The surface this binder covers, on a bacterial Nudix hydrolase domain-containing protein, consists mainly of two loop stretches and a neighboring strand. It mixes acidic side chains with tyrosines, valines and backbone groups available for hydrogen bonding.

The target sequence: MQKDCCFQSKNKRFRYRAAAIIVENDCVLFAGNEINDYYYSIGGGVHIGETAEEAVQREVFEETGIHYEIEHLAIIHENFFVESTGKYKGLDSHEIAFYFLMKSRGTQKLMSNSFTQGVKENMHWVPIEDLDKVVAYPVFMKSYLQSKHKEILHIVTDERL

The starting design, a 63-residue minibinder: MEELRRLEERLRELADAEVYLTKRSIRVEITDRGNFYIIYFLKSLSIEEIVDYVRRFLRRVRR

All structures and binding effects here are computed rather than measured, so they may be mistaken. Each mutant is made from, and compared with, the incumbent, meaning the best design so far.

Changing binder tyrosine 53 to asparagine has an unfavorable predicted effect on binding. From the binder's second helix, Tyr53 rests against target Asp130 and Val134. The mutant cannot be placed reliably on the target, so its contacts are unknown, but a small polar amide probably cannot fill the space the ring leaves.

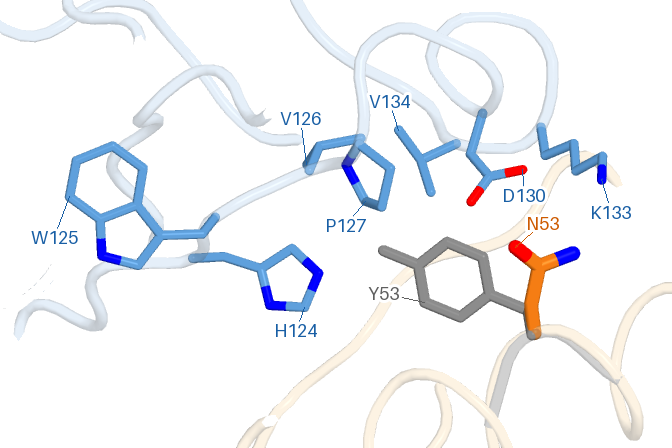
Binder tyrosine 53 (gray) to asparagine (orange), overlaid on the incumbent's pose, with target residues including Asp130 and Val134 in blue. The close-ups each come from a single predicted structure, whose polar contacts are dashed; some don't hold up in repeat predictions, and the text doesn't count them.

The binder's third strand is altered by tyrosine 40 to leucine, and its modelled grip stays about as it was. Leucine gives up hydrogen bonds to the backbone of target Asn33 and Asn36, along with packing against Asn36. It still meets target Asp37, Tyr38 and Tyr39, keeps the backbone pairing with Val135, and adds a backbone bond to Tyr39. The changes may roughly cancel, and the incumbent stays.

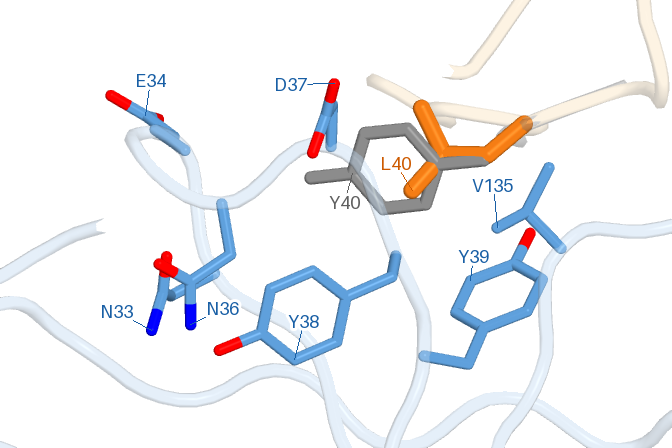
Binder tyrosine 40 to leucine, with target Asn33, Asn36, Tyr38, Tyr39 and Val135.

Following phenylalanine 41 to glutamate, in the same strand, the binder is expected to bind far less tightly. Phe41 only grazes target Lys133, Val134 and Val135, and the mutant has no dependable pose, so contacts do not explain the drop. A charge here may disturb the binder's own packing.

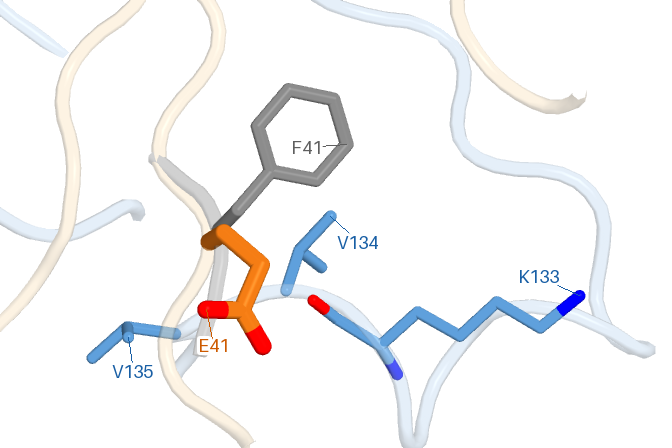
Binder phenylalanine 41 to glutamate, overlaid on the incumbent's pose, with target Lys133, Val134 and Val135.

For lysine 23 to glutamate, in a binder loop, predicted binding is higher, and this mutant becomes the incumbent. Lys23 hardly reaches target Asp37, whereas Glu23 hydrogen-bonds to it through the binder's backbone. Since the new carboxylate does not make that bond, the benefit may come from how the loop settles once lysine is gone.

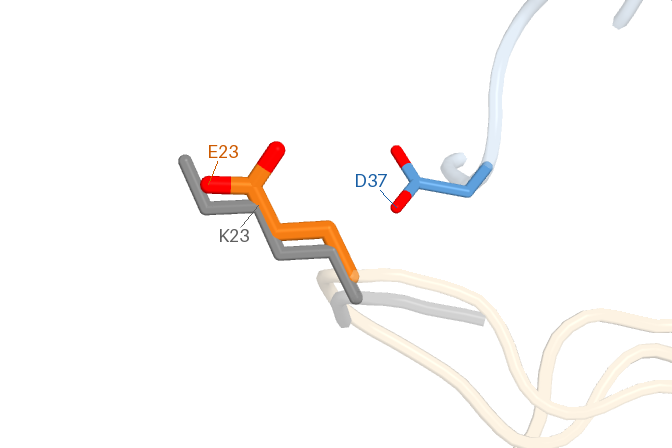
Binder lysine 23 to glutamate, beside target Asp37.

Editing leucine 42 to lysine, just past the binder's third strand, is computed to be unfavorable for binding. Leu42 lies against target Lys133, Val134 and Val135. Lysine keeps the backbone pairing with Lys133 and adds a bond to the backbone of target Asp132, but loses touch with Val135. The new polar contact apparently cannot repay the lost nonpolar packing, and leucine stays.

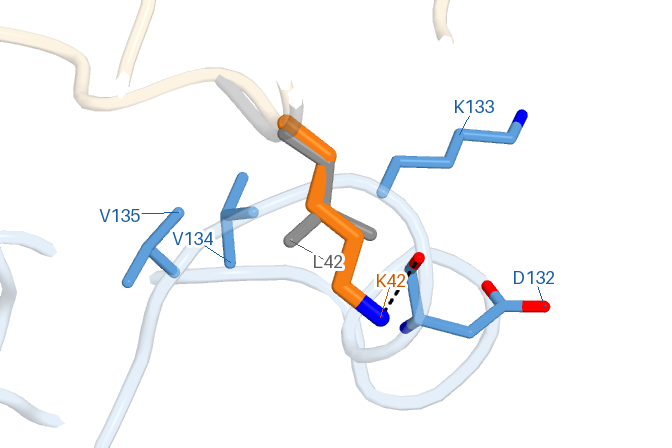
Binder leucine 42 to lysine, with target Asp132 through Val135.

Altering the binder by tyrosine 40 to phenylalanine tightens its predicted grip, and the edit is carried forward. Removing the hydroxyl removes the bonds to the backbone of target Asn33 and Asn36, yet the ring still covers target Asn36 through Tyr39 and the backbone still pairs with Val135. Leucine only matched tyrosine, which suggests that the ring is useful while the hydroxyl costs more to strip of water than its bonds return.

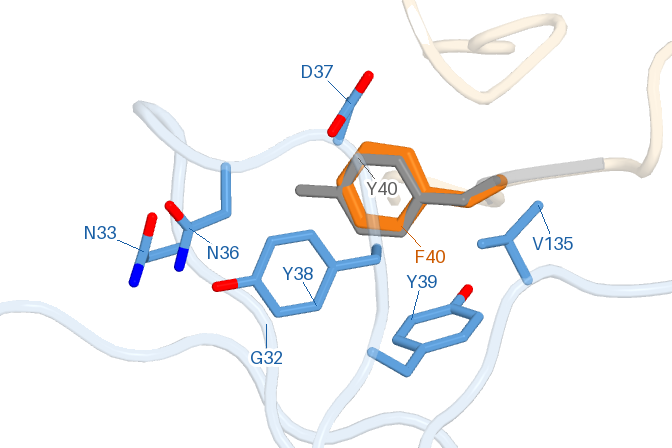
Binder tyrosine 40 to phenylalanine, with target Asn33, Asn36 through Tyr39, and Val135.

After isoleucine 38 to arginine, in the third strand, the binder is predicted to hold the target more tightly, making this the new incumbent. Arginine preserves isoleucine's contact with target Glu34 and its backbone bond to target Tyr39. It also reaches target Asn33 and hydrogen-bonds to Asn122. A long, positively charged hydrogen-bond donor plausibly suits this polar, acidic patch better than a short hydrocarbon.

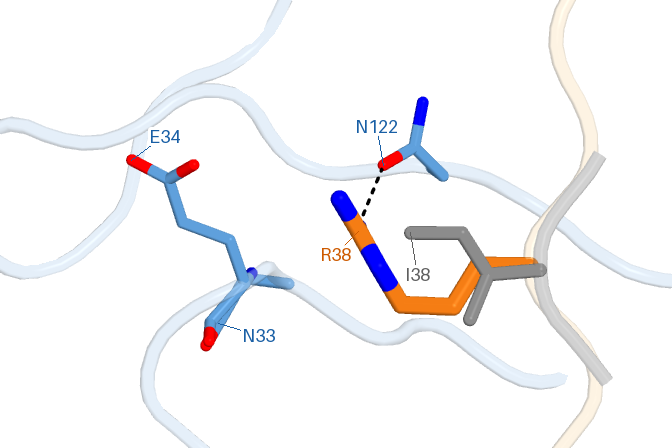
Binder isoleucine 38 to arginine, with target Asn33, Glu34 and Asn122.

With binder phenylalanine 41 to valine, modelled binding is steady, and phenylalanine is retained. Both side chains merely brush target Lys133 through Val135, though binder Ser25 now touches Val135. Set beside the glutamate result, this suggests that nonpolar character matters more here than size.

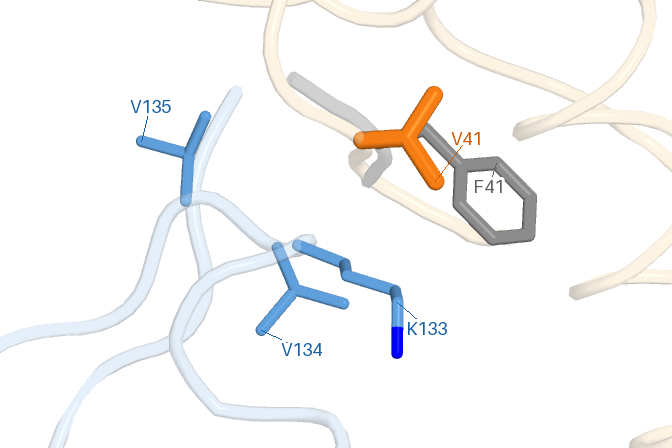
Binder phenylalanine 41 to valine, near target Lys133, Val134 and Val135.

The expected effect of binder tyrosine 53 to methionine is unfavorable, so the edit is dropped. In the current incumbent, Tyr53 hydrogen-bonds to target His124 and sits against Pro127, Asp130 and Val134. Methionine touches only target Asp130 and Lys133. Elsewhere, binder Arg38 gains a backbone bond to target His124, and binder Arg56 is no longer close to the like charge of target Lys133. Neither seems to make up for losing the broad ring and its hydroxyl.

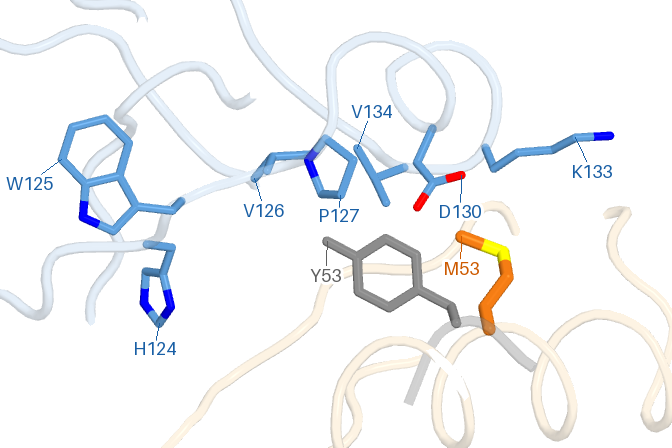
Binder tyrosine 53 to methionine, with target His124, Pro127, Asp130, Lys133 and Val134.

The binder is altered by leucine 42 to proline, which greatly loosens its computed grip. Proline still contacts target Lys133, Val134 and Val135, but the backbone pairing with Lys133 disappears. Proline has no amide hydrogen to donate and restricts the chain's shape, which likely explains why it fares worse than lysine, where that pairing survives.

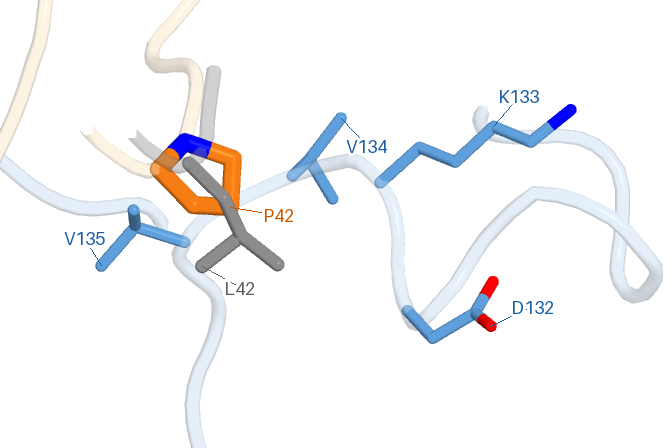
Binder leucine 42 to proline, with target Asp132 through Val135.

Following arginine 27 to lysine, in the second strand, the binder is expected to bind about as tightly as the incumbent, which stays. Arg27 hydrogen-bonds to the backbone of target Glu34, while the shorter lysine finds no lasting partner. That bond therefore seems to contribute little.

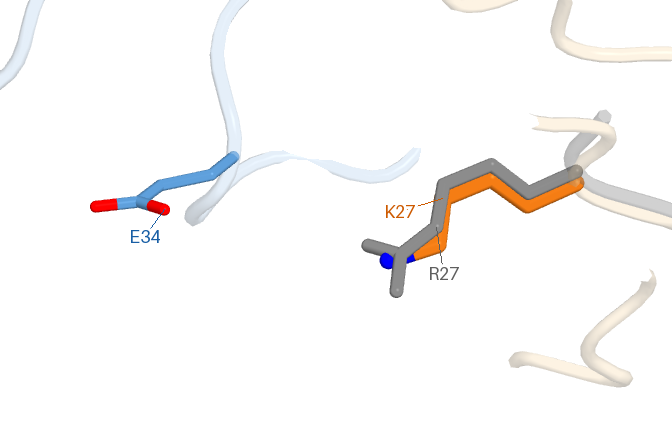
Binder arginine 27 to lysine, near target Glu34.

For phenylalanine 36 to histidine, in the binder's third strand, predicted binding holds level, and the edit is not kept. Phe36 leans on target Asn122, whereas histidine makes no consistent target contact, so this bit of packing appears dispensable.

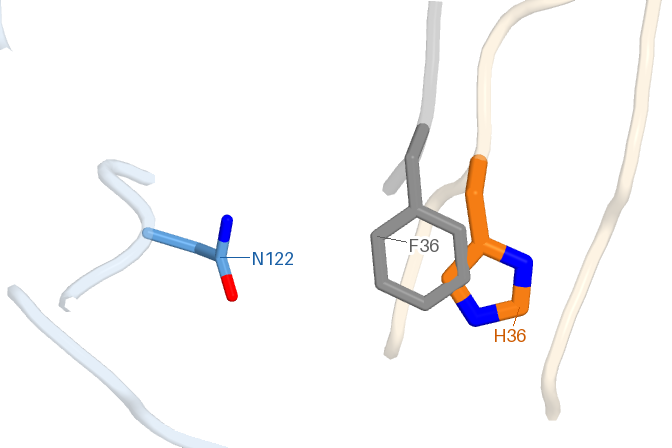
Binder phenylalanine 36 to histidine, near target Asn122.

Changing binder glutamate 23 to asparagine is modelled as neutral for binding, and glutamate remains. Both residues make the backbone bond to target Asp37. An uncharged side chain doing equally well suggests that the earlier gain does not depend on a negative charge.

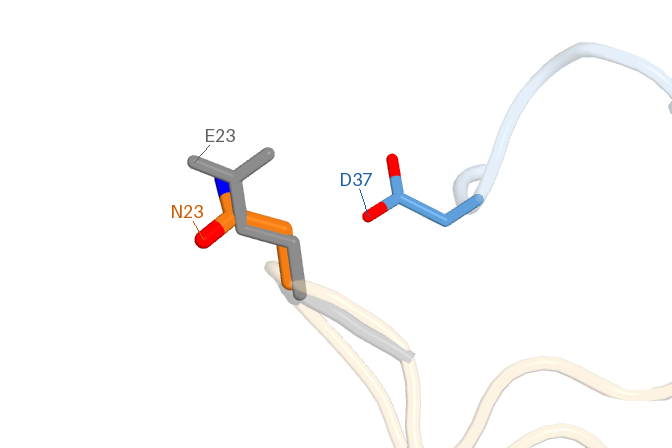
Binder glutamate 23 to asparagine, beside target Asp37.

Altering the binder's second helix by arginine 56 to lysine leaves its predicted grip much the same, so arginine stays. Either residue forms salt bridges with target Glu129 and Asp130 while sitting near the positive target Lys133. The charge seems to matter more than the group carrying it.

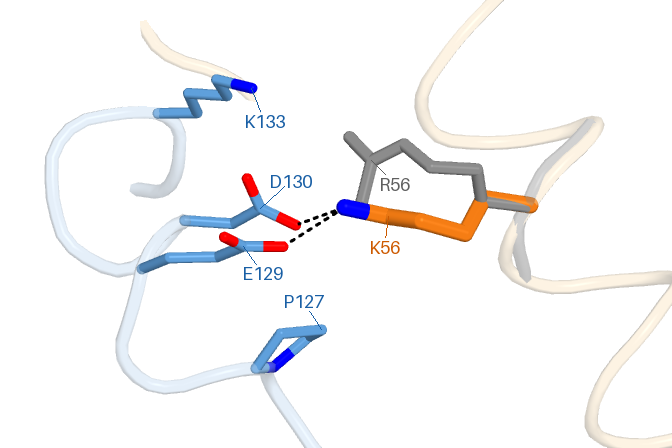
Binder arginine 56 to lysine, with target Pro127, Glu129, Asp130 and Lys133.

After isoleucine 39 to leucine, in the third strand, the binder is computed to bind about as well as before, and the incumbent stands. Ile39 presses against target His124, while leucine only skims His124 and target Tyr39. New backbone bonds, from binder Arg38 to target His124 and from binder Phe40 to target Tyr39, may offset the looser fit.

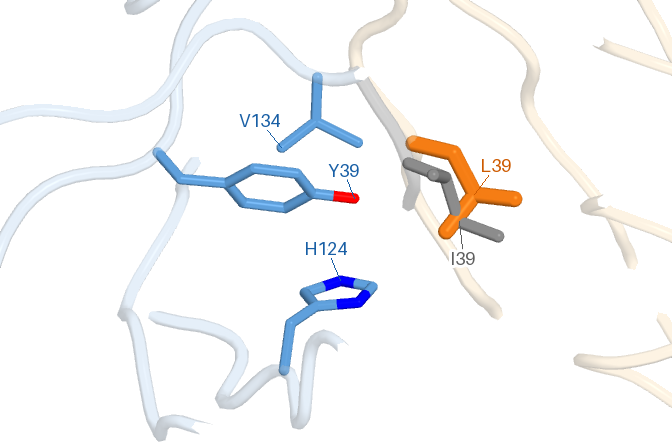
Binder isoleucine 39 to leucine, with target Tyr39, His124 and Val134.

For binder phenylalanine 41 to tyrosine, predicted binding is far lower. Both rings make only glancing contact with target Lys133 through Val135, so the interface offers no explanation. With valine tolerated and both glutamate and tyrosine costly, a reasonable inference is that this side chain occupies a nonpolar space, perhaps within the binder, that rejects even a hydroxyl.

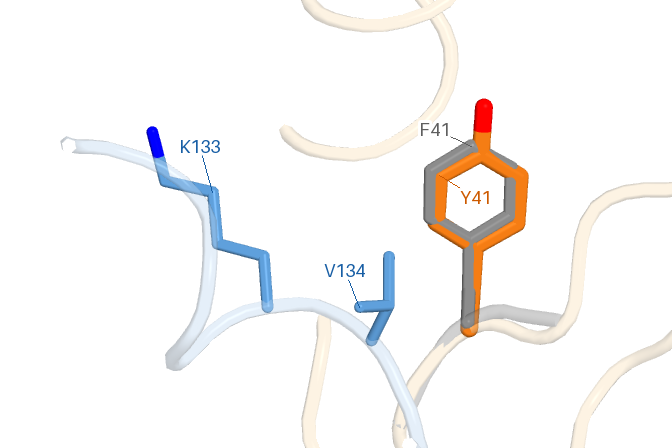
Binder phenylalanine 41 to tyrosine, near target Lys133 and Val134.

The best design overall carries lysine 23 to glutamate, isoleucine 38 to arginine and tyrosine 40 to phenylalanine. Its predicted binding is far better than that of the starting design, and its interface is modelled with confidence.

Its sequence: MEELRRLEERLRELADAEVYLTERSIRVEITDRGNFYRIFFLKSLSIEEIVDYVRRFLRRVRR

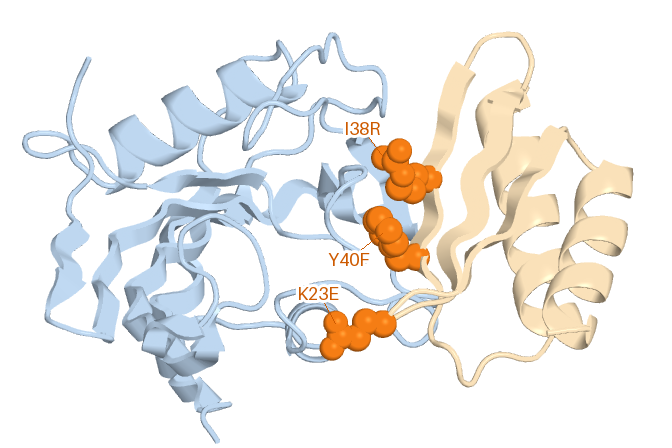
The whole final complex, with the target pale blue, the binder pale orange, and binder Glu23, Arg38 and Phe40 as orange spheres.

For this target, the predictions favor a binder whose backbone at positions 40 and 42 pairs with target Val135 and Lys133. On the binder, they prefer phenylalanine at 40, leucine at 42 against the target's valines, arginine at 38 reaching target Asn122, and tyrosine at 53 spanning target His124 and Val134. Glutamate or asparagine at binder position 23 suits the loop in which Thr22, Arg24 and Ser25 also engage target Asp37. Either arginine or lysine serves at 56, and binder positions 27, 36 and 39 tolerate the substitutions tried.

The predictions argue against lysine at binder positions 23 or 42 and asparagine or methionine at 53. They argue most strongly against proline at 42 and a charged or hydroxyl-bearing side chain at 41, even though position 41 scarcely meets the target.